User: What surface does this nanobody cover on its target, a Fido domain-containing protein?

Target: MPEGLTLAEVLELHDRQIARYGGSSGLREPGLLESALAQPTQELFGQARYPSVPAQAAAYLYFISRAHAFVDANKRTALNCALVWLALHGLRLTLTPDEVFDLTLQVAQGHFSLGEVIERFEGAT

Starting nanobody: QVQLQESGGGLVQAGGSLRLSCAASGSSIKNSPVGWYRQAPGKQREFVAISIGGSTYYAGSVKGRFTISRDNAKNTVYLQMNSLEPEDTAVYYCNVLEGRAQYWGQGTQVTVSA

Predicted structure:
């Protein structure tokens, strides 16, 4: 199992979102993306900061969507990263497509704390 | 909306091979992450293989023996399974991440006899 999503993998996921659903390609802030990708699997004092896989997936959604490092498809990429992380661990999100879209939009707009997003993901896996 | 149908499972002796197919309909799976998972009786569903763009990942227990691939013209994902072992016995599911959701097939049974 990978220790976290790599920058190269996330760029590939972003490219597929642009190819599939449209928008302008481009990574405006590579440093912000790299910082966002470091968070979900971070360890503090020898312990995982986000100890469950759903919490790590929520962190991918949260940090990528809020970093807004791409020209377009920040929300779509953040959601796809979270879903890929769940899938790598044999988990699925039970939210409906509309619920997932609404959650992702609200996260990108800053309307939820990370803790609230984690609770939603843990309750829906 | 994507519908997935696995096929190609069956009974095989240890050391044998099978190729599983997962036919997708309703939407193109080109550019989507696709994967294979399995569930043995009484166990949790576990990861087998995933294709994310040009990258492939395998569970340690199948690496070197199993290969995931896709044929975009047929909108189909494959799992080539070689050197099968009794521990590979499970129902195998394909999965596609399309848009906002994961889509799952109904599964195909693989049984490996000693």
């Amino acid at each position: 199992m990978p220790e976290g999503l790599t920058l190269a993998e996330v760029l590939e996921l972003h490219d597929r979102q642009i190819a599939r659903y449209g928008g302008s390609s481009g990574l405006r802030e590579p440093g912000l993306l790299e910082s966002a990708l470091a968070q979900p699997t971070q360890e503090l004092f020898g312990q995982a900061r986000y100890p469950s896989v759903p919490a790590q997936a929520a962190a991918y959604l949260y940090f990528i969507s809020r970093a807004h490092a791409f020209v377009d498809a920040n929300k779509r990429t953040a959601l796809n990263c979270a879903l890929v992380w769940l899938a790598l661990h044999g988990l699925r999100l039970t939210l409906t497509p509309d619920e997932v879209f609404d959650l992702t939009l609200q996260v990108a707009q800053g309307h939820f704390s990370l803790g609230e997003v984690i609770e939603r993901f843990e309750g829906a896996t | 909306q994507v519908q997935l149908q696995e096929s190609g499972g069956g009974l095989v002796q240890a050391g044998g091979s099978l190729r599983l197919s997962c036919a997708a309909s309703g939407s193109s799976i080109k550019n989507s992450p696709v994967g294979w998972y399995r569930q043995a009786p009484g166990k949790q569903r576990e990861f087998v293989a995933i294709s994310i763009g040009g990258s492939t990942y395998y569970a340690g227990s199948v690496k070197g023996r199993f290969t995931i691939s896709r044929d975009n013209a047929k909108n189909t994902v494959y799992l080539q399974m070689n050197s099968l072992e009794p521990e590979d016995t499970a129902v195998y599911y394909c999965n596609v991440l399309e848009g906002r959701a994961q889509y799952w097939g109904q599964g195909t049974q693989v049984t490996v006899s000693a």

Model: It covers a mostly helical face, where the target's Leu13, Leu83, Val84, Ala87 and Leu88 form a hydrophobic patch bordered by charged residues, including Glu9, Arg16 and Arg20. Numbering runs sequentially along each chain, without an antibody scheme. All structures and binding effects described here are computed predictions, not measurements.

User: Is the binder's asparagine 31 to tyrosine substitution worth pursuing for binding?

Model: Yes, it is predicted to bind better. In CDR1, Asn31 rests against the target's Arg16, while Tyr31 also reaches Ala19 and Arg20. The broad ring probably suits the small alanine and the long arginine side chains around it. Elsewhere, the binder's Gly54 gains a backbone hydrogen bond to target Glu12, and its Glu98 loses packing against target Arg20. This becomes the best design so far, and each trial builds on whichever design holds that place.

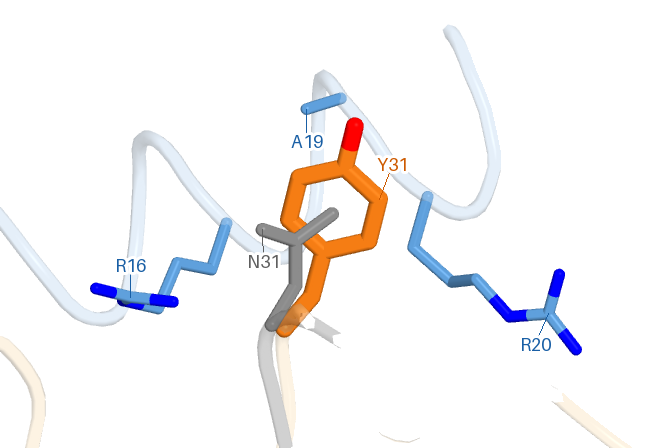
Asparagine 31 to tyrosine, with the old side chain gray, the new one orange, and target Arg16, Ala19 and Arg20 blue. These views use one predicted model apiece and draw its polar contacts as dashes; a bond that most other predictions lack is treated as absent in the text.

User: Is tyrosine 31 to alanine better, worse or the same as the best design so far?

Model: Worse, by prediction. Alanine only grazes target Arg16 and gives up Ala19 and Arg20. New contacts, including a hydrogen bond from binder Ser32 to target Arg16, apparently cannot make up for the missing ring. Tyr31 stays.

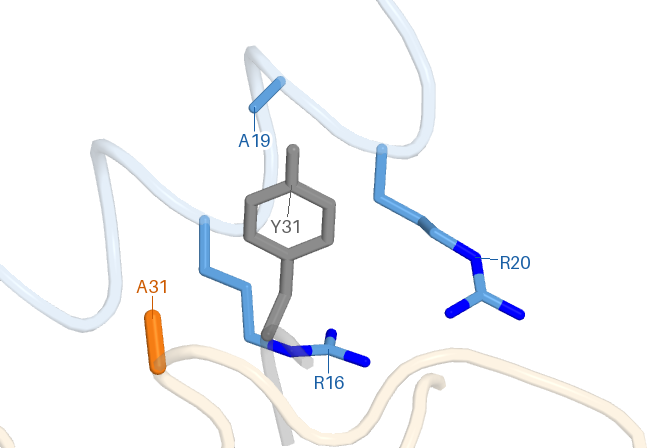
Tyrosine 31 to alanine, beside target Arg16, Ala19 and Arg20.

User: Verdict on glutamate 98 to asparagine?

Model: Detrimental to predicted binding. Glu98, in CDR3, forms a salt bridge with target Arg20 and a hydrogen bond with target Tyr21. The shorter, neutral asparagine hardly reaches either, which suggests that charge, length or both matter here. Glu98 is kept.

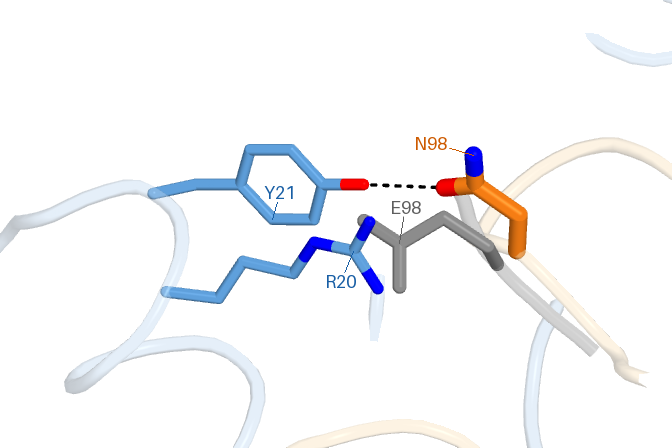
Glutamate 98 to asparagine, beside target Arg20 and Tyr21.

User: Is tyrosine 31 to aspartate worth pursuing?

Model: No, it is predicted to bind far worse. An acid might seem a natural partner for target Arg16 and Arg20, but the variant cannot be placed reliably on the target, so its contacts are unknown. Negative charge is probably no replacement for the broad surface of Tyr31, which remains.

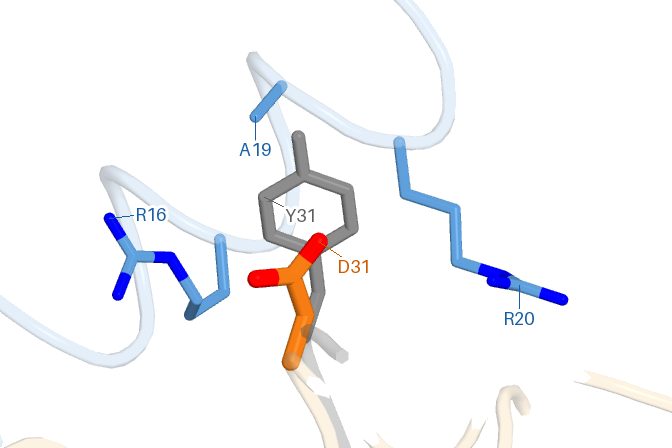
Tyrosine 31 to aspartate, with target Arg16, Ala19 and Arg20.

User: Taken together, are proline 33 to alanine, glycine 53 to alanine and leucine 97 to phenylalanine better, worse or the same?

Model: Far worse in the predictions. Beforehand, binder Pro33 in CDR1 lies against target Val84, binder Leu97 in CDR3 meets target Leu83 and Val84, and binder Gly53 in CDR2 skims target Glu12 and Arg16. The variant has no dependable bound structure. The fit over the hydrophobic patch may be disturbed, but no single substitution can be blamed, and none is kept.

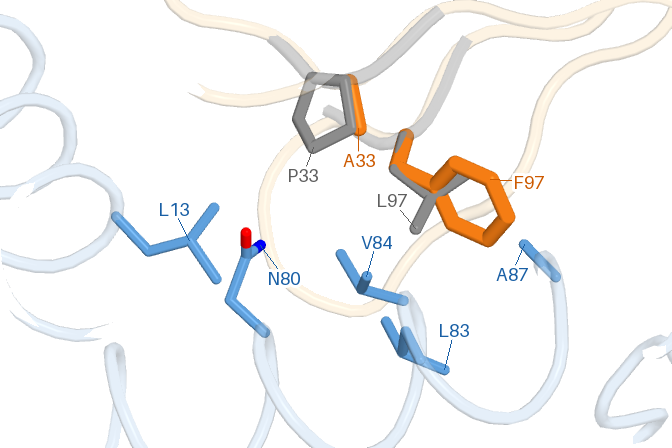
Leucine 97 to phenylalanine and proline 33 to alanine, laid onto the earlier design's pose, with target Leu13, Asn80, Leu83, Val84 and Ala87.

User: What is the verdict on isoleucine 52 to histidine?

Model: Strongly detrimental, as computed. Ile52, in CDR2, sits on target Leu13 and Val84, and with histidine the binder's placement becomes uncertain. A polar ring is plausibly a poor match for those aliphatic side chains, and Ile52 stays.

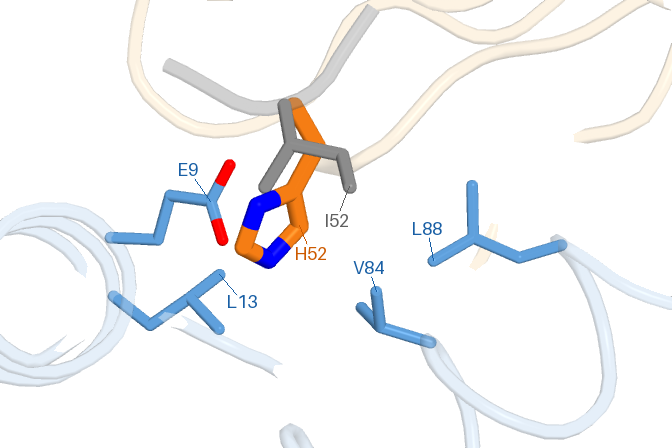
Isoleucine 52 to histidine, overlaid on the earlier design's pose, with target Glu9, Leu13, Val84 and Leu88.

User: Is it worth combining tyrosine 31 to asparagine, glycine 53 to tyrosine and glycine 99 to arginine?

Model: No, predicted binding is far worse. The trial removes the binder's Tyr31 ring, adds bulk near target Glu12 and Arg16, and replaces a CDR3 glycine whose backbone hydrogen bonds to target Tyr21. No trustworthy complex emerges. The first trial suggests that returning to Asn31 costs something, but the other effects cannot be separated. All three are set aside.

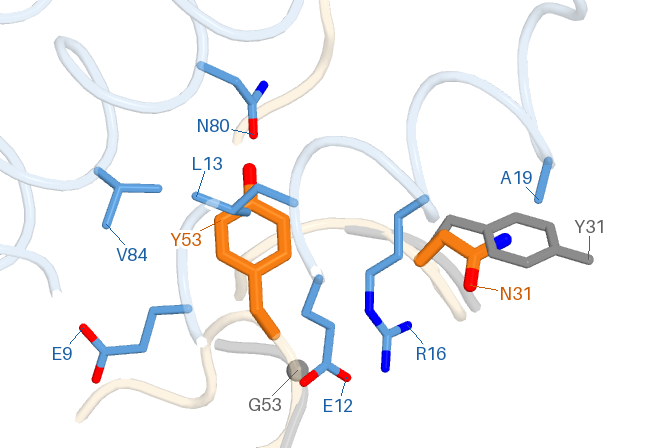
Glycine 53 to tyrosine and tyrosine 31 to asparagine, laid onto the earlier design's pose, with target residues including Glu12, Leu13, Arg16 and Ala19.

User: How does glycine 53 to phenylalanine compare with the best design so far?

Model: It is predicted to bind far better. Where glycine only brushes target Glu12 and Arg16, Phe53 settles against both and against Leu13, probably filling open space at the edge of the hydrophobic patch. Binder Ser55 also gains a hydrogen bond to target Glu9. The gain comes despite binder Tyr31 losing its contact with target Arg16, and binder Gly54 and Gly99 losing backbone hydrogen bonds. A ring at position 53 is therefore unlikely in itself to explain the previous trial. Phe53 is carried forward with Tyr31.

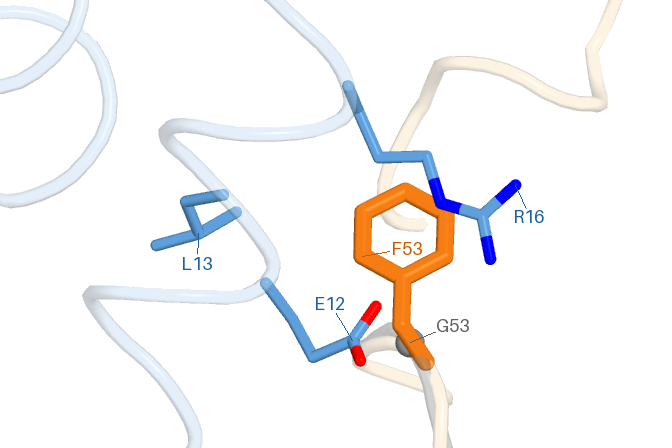
Glycine 53 to phenylalanine, beside target Glu12, Leu13 and Arg16.

User: Verdict on lysine 30 to glutamate, tyrosine 57 to phenylalanine and alanine 101 to valine together?

Model: Strongly detrimental to modelled binding. Binder Lys30 and Ala101 make only glancing contacts, whereas Tyr57 in CDR2 lies against target Pro2, Glu9 and Leu88 and hydrogen bonds to Glu9. Phenylalanine lacks the hydroxyl for that bond, but with three substitutions and no reliable complex, this is only one possible cause. None is retained.

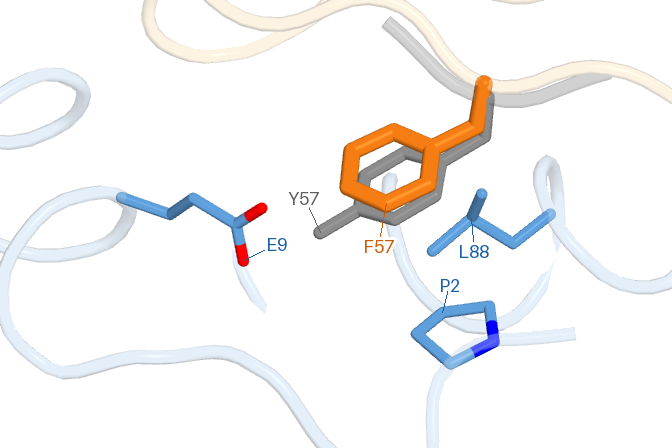
Tyrosine 57 to phenylalanine, overlaid on the earlier design's pose, with target Pro2, Glu9 and Leu88.

User: Is lysine 30 to valine worth pursuing?

Model: No, it is expected to bind worse. Lys30, in CDR1, scarcely meets target Arg16. Val30 gains a backbone hydrogen bond to it, while binder Gln102 loses one to the backbone of target Leu93. That exchange does not clearly explain the decline. The design keeps Lys30.

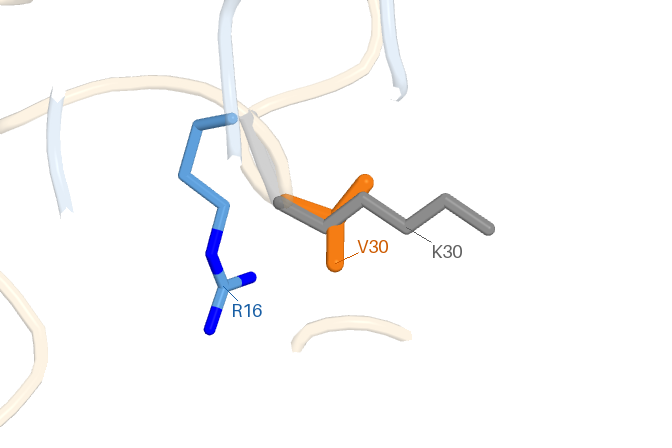
Lysine 30 to valine, beside target Arg16.

User: Is tyrosine 31 to isoleucine better, worse or the same?

Model: Far worse, by prediction. In the best design so far, Tyr31 covers target Ala19 and Arg20, and the isoleucine variant has no well-defined position on the target. Since asparagine, alanine and aspartate also trail tyrosine, the site seems to favor a long, flat ring, with hydrophobicity alone falling short. Tyr31 stays.

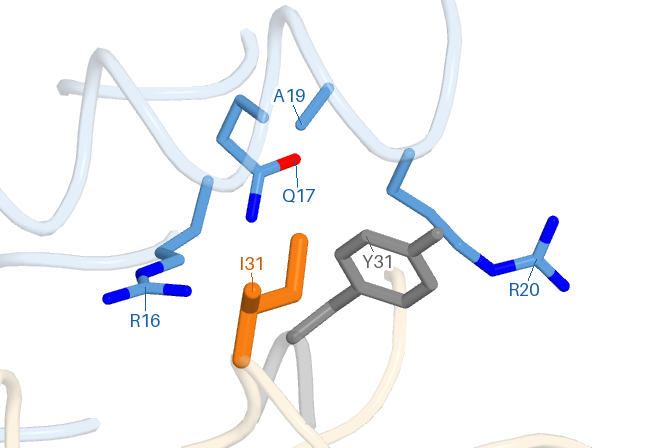
Tyrosine 31 to isoleucine, laid onto the earlier design's pose, with target Arg16, Gln17, Ala19 and Arg20.

User: And the verdict on proline 33 to tyrosine?

Model: Strongly detrimental in the predictions. Tyr33 keeps proline's contacts with target Leu13 and Val84 and adds hydrogen bonds to target Glu12 and Arg16. However, the binder's Phe47 loses target Leu88, its Ile52 loses target Leu13, and its Phe53 shifts from target Arg16 toward Leu5 and Glu9. Binder Arg70 also comes near the like-charged Arg16. The large ring seems to make its own contacts at its neighbors' expense. Pro33 remains.

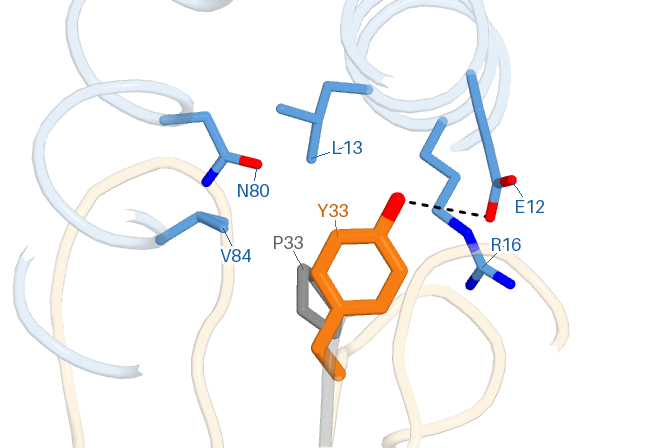
Proline 33 to tyrosine, with target Glu12, Leu13, Arg16, Asn80 and Val84.

User: Is isoleucine 50 to valine worth taking forward?

Model: No, computed binding is worse. Both side chains touch target Leu88 from CDR2, and binder Gln102 even gains a hydrogen bond to the backbone of target Leu83, so the contacts offer no clear explanation. Valine, one carbon smaller, may fill the space less snugly. Ile50 is kept.

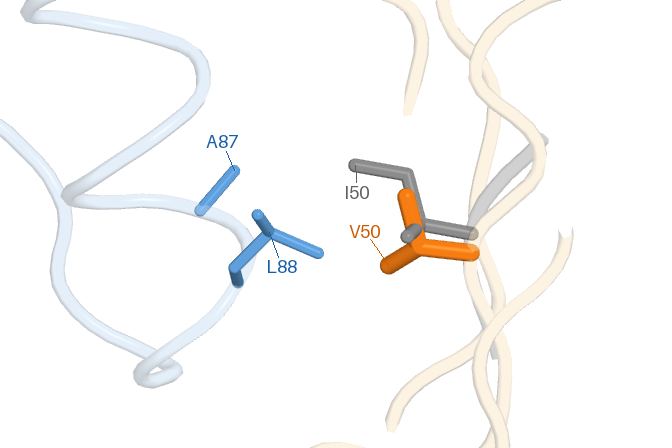
Isoleucine 50 to valine, beside target Ala87 and Leu88.

User: Does arginine 100 to phenylalanine come out better, worse or the same?

Model: About the same, as predicted. Arg100, in CDR3, lies along target Leu79, Pro97 and Phe101 and forms a salt bridge with target Asp98. Phe100 keeps Leu79 and Phe101 and adds target Arg76, but loses the salt bridge, while binder Ala101 takes over the Pro97 contact. Gains and losses appear to cancel, and Arg100 stays.

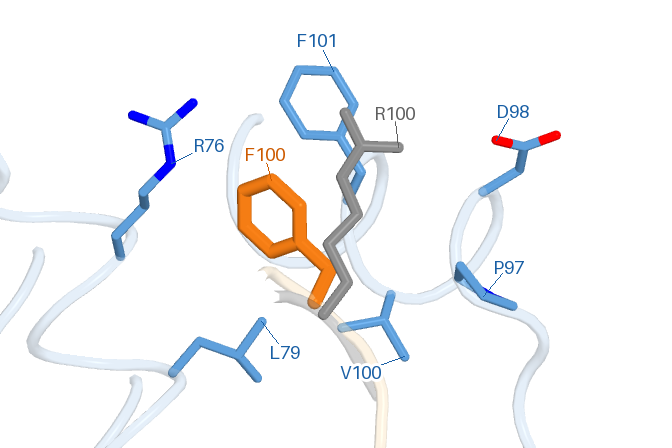
Arginine 100 to phenylalanine, with target Arg76, Leu79, Pro97, Asp98, Val100 and Phe101.

User: Verdict on combining lysine 30 to glutamine, glycine 54 to serine and glutamine 102 to tyrosine?

Model: Beneficial for predicted binding. Gln30 makes a backbone hydrogen bond to target Arg16, which lysine only grazes. Ser54, in CDR2, hydrogen bonds to target Glu12 through both backbone and side chain, where glycine has no lasting contact. In CDR3, Tyr102 trades glutamine's contact with target Arg92, and its hydrogen bonds to the backbone of Leu91 and Leu93, for packing against target Leu83 and Ala87. Binder Tyr31 also regains target Arg16. Both the polar bonds and the added hydrophobic cover may help, but no substitution can take the credit alone. All three join the best design so far.

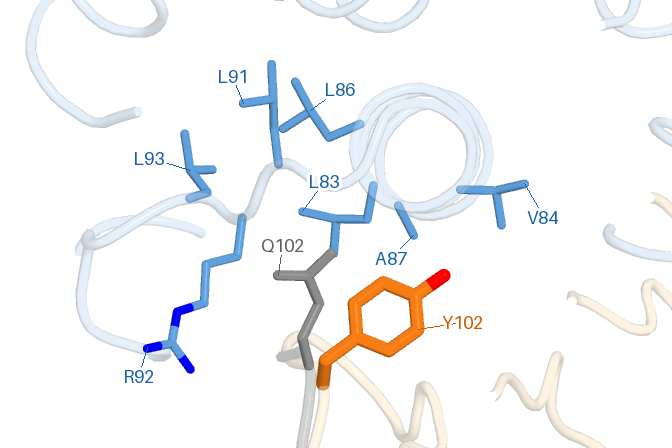
Glutamine 102 to tyrosine, with target residues including Leu83, Ala87, Leu91, Arg92 and Leu93.

User: Is glycine 99 to aspartate worth pursuing?

Model: Not for binding, which is predicted to be about the same. The Gly99 backbone hydrogen bonds to target Tyr21 and Asn80, whereas Asp99 simply leans on Tyr21. Binder Glu98 loses its hydrogen bond to Tyr21, while binder Ser27 gains one to target Arg20, perhaps offsetting the losses. Gly99 stays.

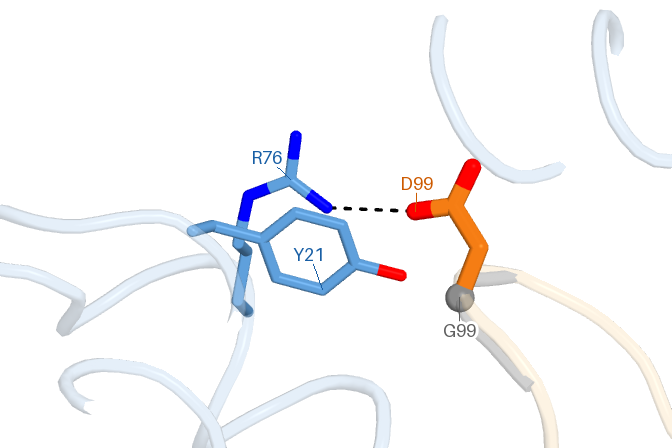
Glycine 99 to aspartate, beside target Tyr21 and Arg76.

User: Which design is best overall?

Model: The one carrying Gln30, Tyr31, Phe53, Ser54 and Tyr102. It is predicted to bind far better than the starting nanobody, and its interface is modelled with confidence.

Its sequence is: QVQLQESGGGLVQAGGSLRLSCAASGSSIQYSPVGWYRQAPGKQREFVAISIFSSTYYAGSVKGRFTISRDNAKNTVYLQMNSLEPEDTAVYYCNVLEGRAYYWGQGTQVTVSA

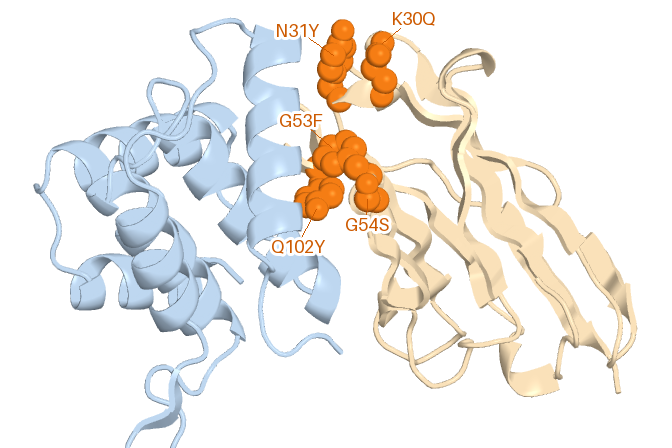
The whole final complex, with the target pale blue, the binder pale orange, and side chains that differ from the start as orange spheres.

User: What does this target want from a binder?

Model: The predictions favor close nonpolar cover of the target's Leu13, Leu83, Val84 and Leu88, supplied by the binder's Pro33, Phe47, Ile50, Ile52 and Leu97, though positions 47 and 97 are never varied alone. Along the target helix from Glu12 to Arg20, they favor aromatic rings on the binder: phenylalanine at 53, the largest single gain, and tyrosine at 31.

Around the rim they favor polar partners, notably binder Glu98 for target Arg20 and Tyr21. Binder Ser55 and Tyr57 hydrogen bond to target Glu9, although their separate worth is unknown, and Gln30, Ser54 and Tyr102 are supported only as a group. The binder tolerates aspartate at 99 or phenylalanine at 100 without predicted gain.

The predictions argue against small, acidic or branched side chains at binder position 31, valine at 30 or 50, a polar ring at 52, a shorter neutral residue at 98, and a bulky ring at 33 that unsettles the surrounding contacts.